Antibody Fv variants against a RelE/ParE family toxin

The starting design was an antibody Fv modelled against a RelE/ParE family toxin from a type II toxin-antitoxin system. Its heavy chain (HC) lay mainly across the target's strands, while its light chain (LC) sat mostly against a neighbouring helix.

Target: MIVVRLTPLAEAELEAIADYIARDNPRRALSFVQELRDRCLSLADMPLTFPLVPRYEDRGIRHRVHGNYQIFYRVLGDPPARIDVLHVLHSARNYAALLFD

Starting design: VH: QVQLQQSGPRLVRPSQTLSLTCAISGDSIKNPLNDWSWIRQSPSRGLEWLGRTYVFGGGGNDYAVSVKSRITVNPDTSRNQFTLQLNSVTPEDTALYYCARIKVKIVVRPGDYFDYWGQGTLVTVSS VL: QSALTQPASVSGSPGQSITISCTGTSSDVRYYNIRNWYQQHPDKAPKVLLYEVSNRASGVSSRFSGSKSGNTASLTISGLQAEDQADYHCSSVALNDGFVFGGGTKLTVL

Co-folded model of the target and the binder:
Amino acid sequence: MIVVRLTPLAEAELEAIADYIARDNPRRALSFVQELRDRCLSLADMPLTFPLVPRYEDRGIRHRVHGNYQIFYRVLGDPPARIDVLHVLHSARNYAALLFD
Amino acid sequence: QVQLQQSGPRLVRPSQTLSLTCAISGDSIKNPLNDWSWIRQSPSRGLEWLGRTYVFGGGGNDYAVSVKSRITVNPDTSRNQFTLQLNSVTPEDTALYYCARIKVKIVVRPGDYFDYWGQGTLVTVSS
Amino acid sequence: QSALTQPASVSGSPGQSITISCTGTSSDVRYYNIRNWYQQHPDKAPKVLLYEVSNRASGVSSRFSGSKSGNTASLTISGLQAEDQADYHCSSVALNDGFVFGGGTKLTVL
């Protein structure tokens, strides 16, 4: 069984996404953040399906797109035993600086 | 039964490097469900987390901002141990140093905690 | 200064109940939302009592219980015993995947 763990920063980013959307649409904020959480949890069923971040493949960080957001995660163990979700960021962000610097 | 056994010098001169070792028995440093950490304790600052190592994958390490420029935590999987190196020490680094195991919680929200601690090493930084 | 505030000391008599508080600053509520508690006897390493506010670690007596209201977590020790005389530390997870500790509380059993 593969466990999925959201880091404190990823949780804070989900809250920030919810707060941003809720300014105009509180019900959509709740539903969208739940969609993002479900996409994080479902990584346990497909740990290696989504690609490594381009140009940084040697760093072992993968990404999954959902809407205008990306879920960045790493897989620990061989065979896979744990997934750490590192960030949930808007696709327009400079995520390379946050992940690799 | 998990045990963390610390070793290393107790007196370090200012500007030199503090170096400590934590040997693990009853668990593997490669266990992906546990992470490994150094913590220190002083009368002026209390308990202070220093760093966390992720032994597998591309995880690397995370360090406290206050020491990030001076600290390195090195896992040694062949000896089932990990080390702390803190460069350029001053008397303000005098503290009781602990290693500890981080139990990683399998929940949606973060809930990690230190379930096993080493015995502690009092390190004095003075001339 | 710690981002988690605990009283410096508390005291109680054997058989009584005591409560130790741990309050996060309002600006830090988001990443100080989870509370863990550690017991530390003199000259000993800390040991975990409670994690995620109210869950007892393996082997910890049901006399130790935890709760949280808003930014304040509480550790309650019922049926106070001499062996409970120790320092008690609260902590929380931090954004950098690290931890923050309170200043600690010395419990004296009278």

Numbering is sequential along each chain and follows no antibody scheme. HC P32 rested on target A81 and made a backbone hydrogen bond to target R82, while HC Y54 and G59 met target R74. In CDR-H3, HC V104 lay against target R5 and R82, HC I106 against target V3, and HC P110 against target P8 and E11. LC V93 and L95 also covered target P8. Salt bridges joined HC D35 to target R82, HC D112 and LC D97 to target R5, and LC R30 to target E15.

All structures, and all judgments of whether binding rose, fell or held, were computed rather than measured. Each trial was compared with the parent sequence, the best design up to that point.

Trial 1, HC V108->G in CDR-H3, was about level with the parent sequence by the score and was not kept. The valine had only grazed target L6, E11, R37 and L41, and glycine made no lasting contact. The pose shifted, gaining CDR-H2 contacts with target R74, L76 and G77 but losing the HC P110 packing and the LC R30 salt bridge. These changes may have offset each other.

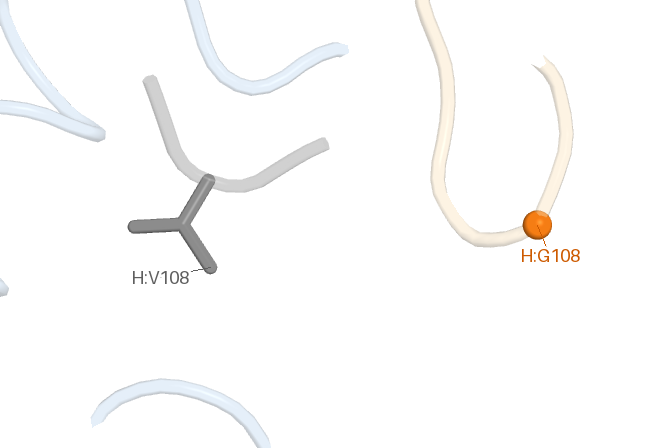
HC V108->G, with the old binder overlaid on the new pose; close-ups show the old side chain gray, the new one orange and target residues blue, though none is near enough here. In every panel, a dashed line is a polar contact in that particular model; a bond that most other predictions lack is treated as absent in the text.

In trial 2, HC P110->S was far inferior by the score. Proline had rested on target P8 and E11, and the serine variant could not be placed reliably. Since trial 1 lost that packing at no clear cost, the ring probably mattered more for restraining CDR-H3.

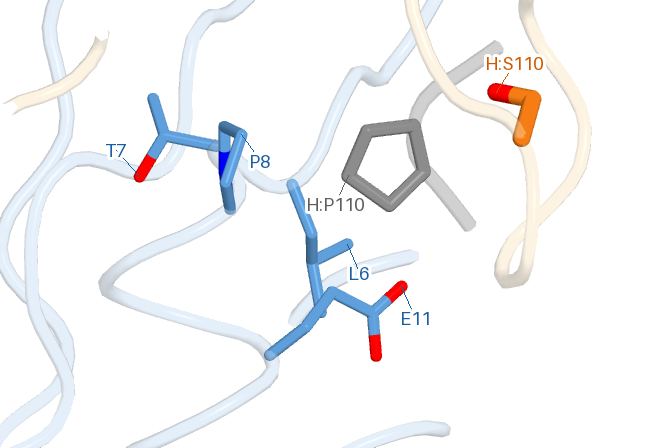
HC P110->S beside target L6, T7, P8 and E11.

Trial 3 combined HC V108->M/P110->D and came out far inferior. A longer side chain replaced the lightly engaged valine, an acid replaced the proline near target E11, and no dependable pose emerged. Charge repulsion or a looser loop could have contributed, but the substitutions were not separated.

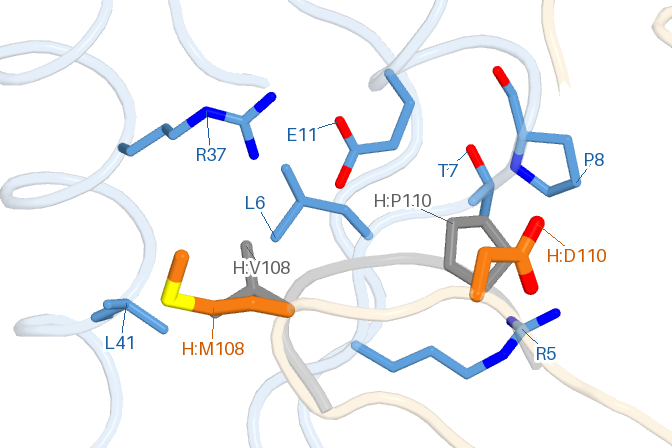
HC V108->M/P110->D overlaid on the earlier pose, with target R5 to P8, E11, R37 and L41.

The score rated trial 4, HC P110->L/LC A94->G, far inferior. LC A94 in CDR-L3 had only brushed target P8, and the variant's position was uncertain. Leucine kept HC 110 nonpolar, so the result fitted a need for proline's rigidity, although the glycine may have shared the blame.

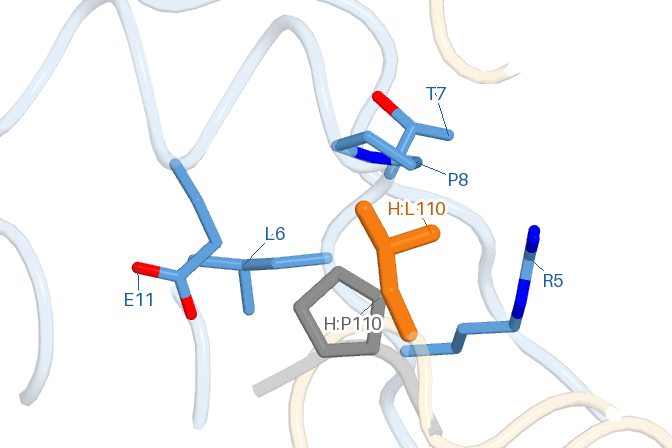
HC P110->L overlaid on the earlier pose, with target R5 to P8 and E11.

Trial 5, HC V104->D/D112->E, was far inferior by the score. Valine had lain against target R5 and R82, and HC D112 had paired with target R5. Although acids might seem to suit these arginines, the variant had no reliable pose.

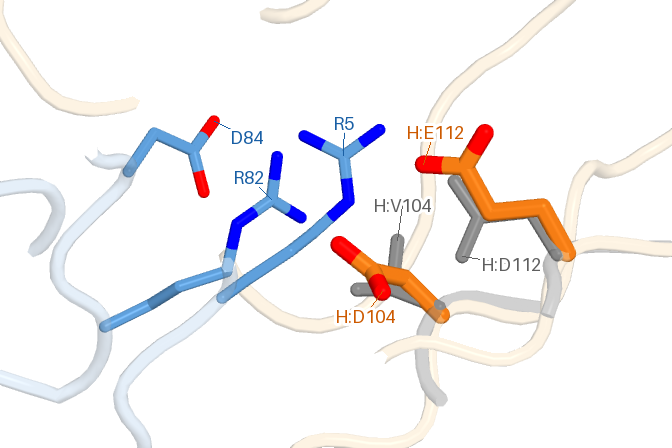
HC V104->D/D112->E overlaid on the earlier pose, with target R5, R82 and D84.

HC I106->W, in trial 6, proved far inferior. Isoleucine had fitted against target V3 on a strand, whereas the tryptophan variant could not be positioned with confidence. The indole was plausibly too bulky for so close an approach.

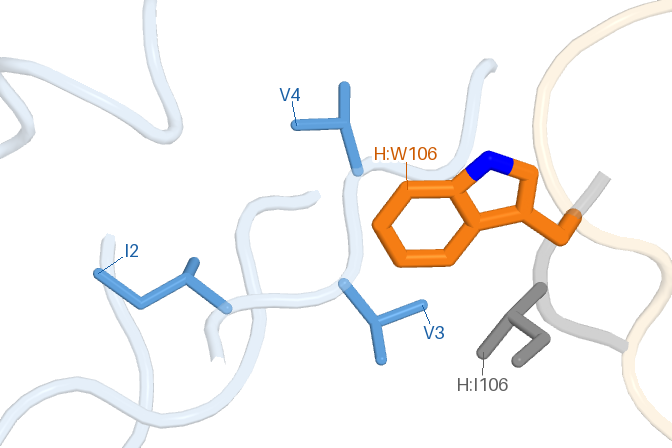
HC I106->W beside target I2, V3 and V4.

Trial 7 made HC D112->E alone, which roughly tied with the parent sequence and was not kept. The longer acid preserved the salt bridge to target R5, while a shift in pose brought HC F56 onto target G77 and broke the LC R30 salt bridge. This tolerance pointed to HC V104->D as the likelier problem in trial 5, perhaps because it put a charge where nonpolar packing had been.

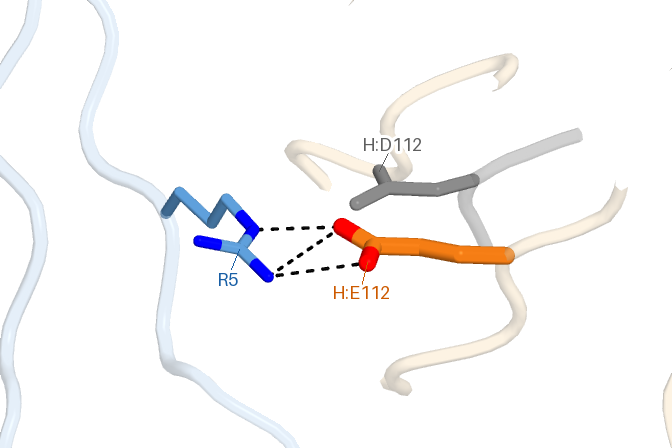
HC D112->E beside target R5.

In trial 8, HC G57->E in CDR-H2 was far superior by the score and became the parent sequence. Glycine had skimmed target V75 and L76, and glutamate only skimmed target L76 and G77, so its own contacts explained little. Elsewhere, HC F56 settled onto target L76 and G77, and HC P32 reached target V3. Target R82 lost its packing with HC V104 but was also no longer near the like charge of HC R52. The benefit may have come from reseating the loops.

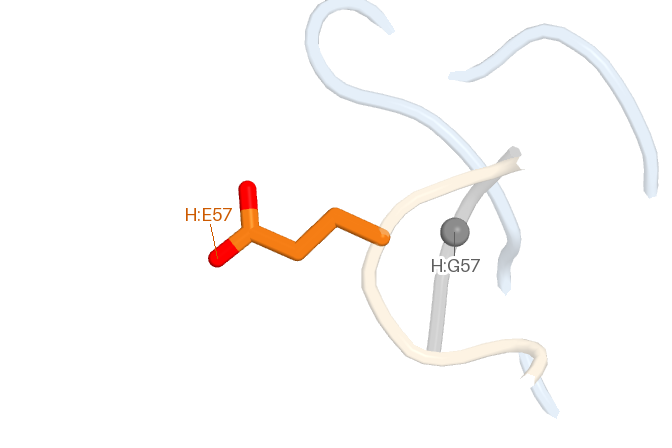
HC G57->E, with the old binder overlaid on the new pose and no target residue near enough to draw.

Trial 9, HC G58->S, was far inferior to the new parent sequence. Faint contact with target R74 and L76 became faint contact with target V75, L76 and G77, and HC P32 left target V3. The contacts hardly explained so large a drop; the loop may have needed a backbone shape that favors glycine.

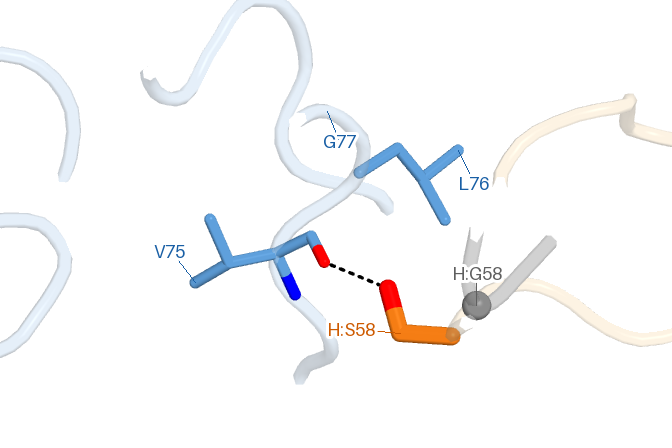
HC G58->S beside target V75, L76 and G77.

With HC P32->E in CDR-H1, trial 10 was far inferior by the score. Proline had nestled against target V3 and A81, with a backbone hydrogen bond to target R82, and the variant gave no trustworthy pose. A flexible, charged side chain probably suited this small nonpolar patch poorly.

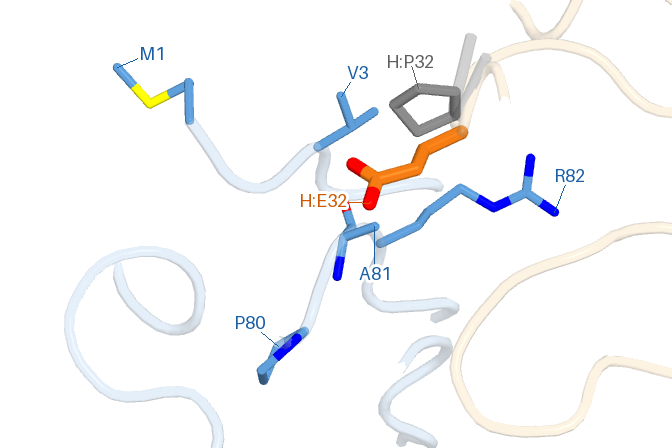
HC P32->E overlaid on the earlier pose, with target M1, V3, P80, A81 and R82.

Trial 11 introduced HC R52->Y in CDR-H2 and was far inferior. The arginine had sat near target R5, an apparent repulsion, yet replacing it left the pose unresolved. The contacts did not explain this, though arginine may have supported the binder's own loops.

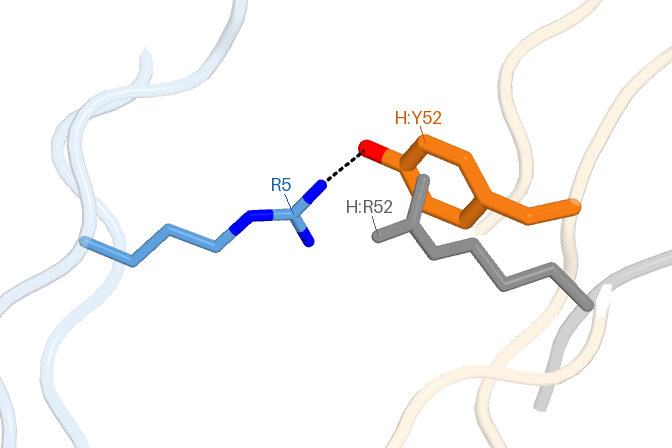
HC R52->Y beside target R5.

By the score, HC I106->T in trial 12 was far superior, and it was carried forward. Isoleucine had contacted target V3 and V4 in the parent sequence, and threonine kept only target V3. However, HC K105 gained a backbone-to-backbone hydrogen bond with target L6, and HC V108 closed onto target L41. Taken with the tryptophan result, this suggested that a smaller side chain let CDR-H3 lie closer along the strand.

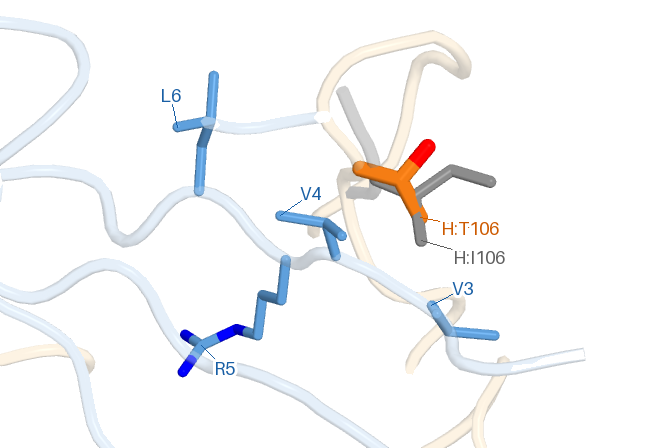
HC I106->T beside target V3, V4, R5 and L6.

Trial 13, HC F56->L/LC A94->L, was superior, and both substitutions entered the parent sequence. Phenylalanine had covered target L76, G77 and A81. Its replacement kept only target L76, while HC E57 moved against target G77. LC 94 barely reached target P8 before or after. The visible changes lay in CDR-H2, but neither substitution could be credited alone.

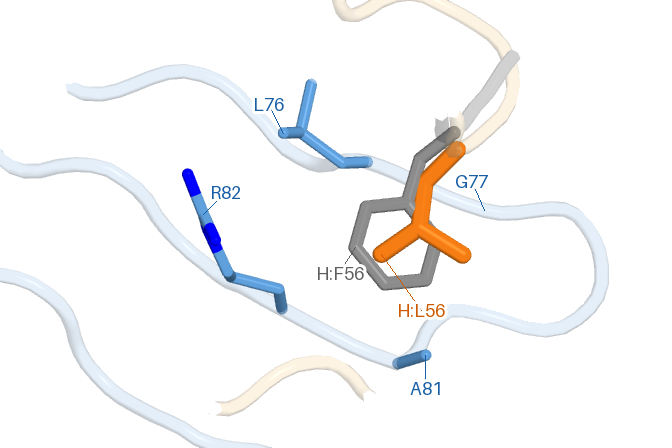
HC F56->L beside target L76, G77, A81 and R82.

HC P32->S left trial 14 far inferior by the score. Serine retained the backbone hydrogen bond to target R82 but lost proline's packing against target V3, A81 and R82. The pose moved, separating HC E57 from target G77 and HC K105 from its hold on target L6 and E11. As with glutamate here, the missing ring was the likely cause.

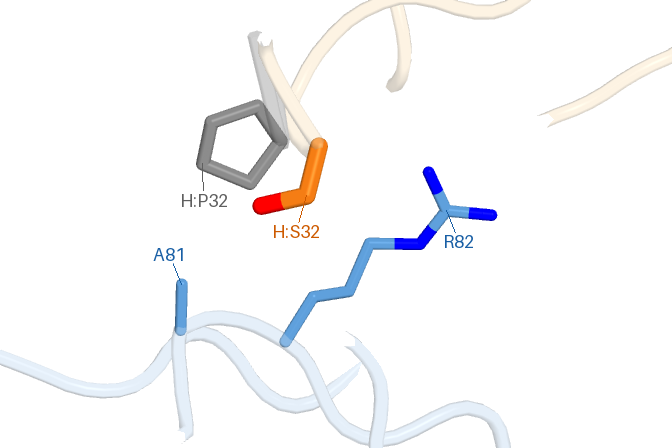
HC P32->S with target A81 and R82, the old binder overlaid on the new pose.

In trial 15, HC L56->K/E57->D was far inferior. Lysine still leaned on target L76. Aspartate lost glutamate's packing and backbone hydrogen bond with target G77, yet stayed near the like charge of target D78. HC Y54 engaged target R74 as HC G59 let go, HC P32 lost packing on target V3 and R82, and HC R52 neared target R82 again. The shorter acid may have been responsible, but it was not tried alone.

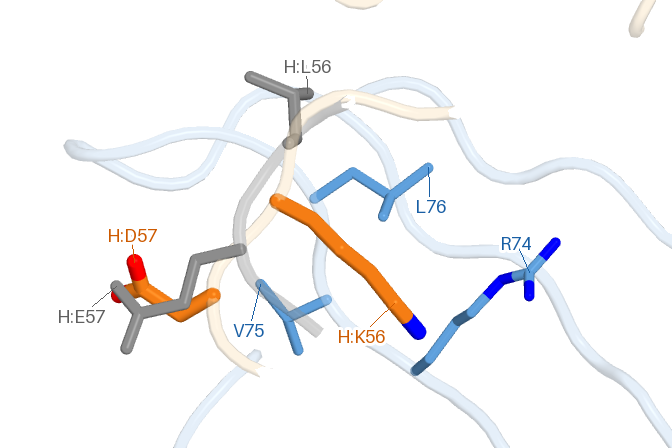
HC L56->K/E57->D with target R74, V75 and L76, the old binder overlaid on the new pose.

Trial 16, LC D97->I in CDR-L3, was about even by the score and was not kept. Isoleucine gave up the salt bridge to target R5 and found no stable contact, and HC V107 lost its packing on target R37. That salt bridge therefore appeared dispensable.

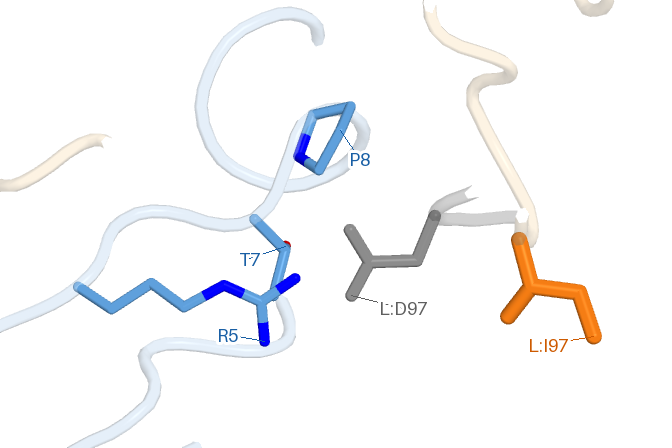
LC D97->I beside target R5, T7 and P8.

The best design overall came from trial 13. It carried HC F56->L/G57->E/I106->T and LC A94->L, was far superior to the start by the score, and had a confidently predicted interface.

Final design: VH: QVQLQQSGPRLVRPSQTLSLTCAISGDSIKNPLNDWSWIRQSPSRGLEWLGRTYVLEGGGNDYAVSVKSRITVNPDTSRNQFTLQLNSVTPEDTALYYCARIKVKTVVRPGDYFDYWGQGTLVTVSS VL: QSALTQPASVSGSPGQSITISCTGTSSDVRYYNIRNWYQQHPDKAPKVLLYEVSNRASGVSSRFSGSKSGNTASLTISGLQAEDQADYHCSSVLLNDGFVFGGGTKLTVL

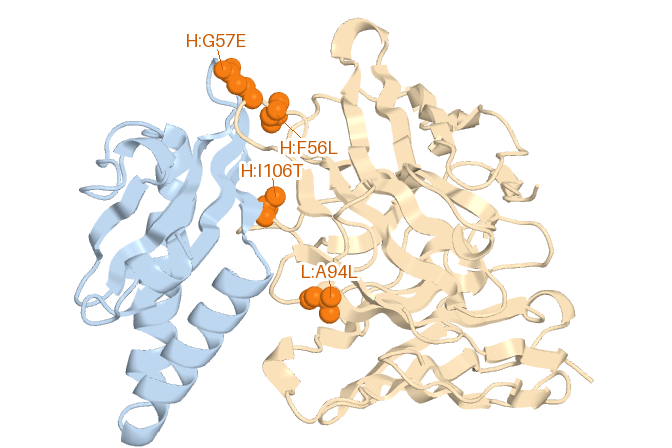
The whole final complex, with the target pale blue, the binder pale orange and side chains that differ from the start as orange spheres.

The predictions favored a binder whose CDR-H3 ran along the target's first strand, with HC K105 and V107 bonding backbone to backbone with target L6 and V4. That arrangement went with a small threonine at HC 106 and with valines at HC 104 and 108 against target R5 and L41. Proline was preferred at HC 32, on target V3, A81 and R82, and at HC 110, probably for loop shape. Around target L76 and G77, the favored combination was HC L56, E57 and G58. Salt bridges ran from HC D35 to target R82 and from HC K105 and LC R35 to target E11, while nonpolar LC V93 and L95 covered target P8 and L9.

The predictions tolerated a longer acid at HC 112 and loss of the acid at LC 97. They disfavored replacing either proline, adding bulk at HC 106 or 58, exchanging HC R52 for tyrosine and, less certainly, placing an acid at HC 104.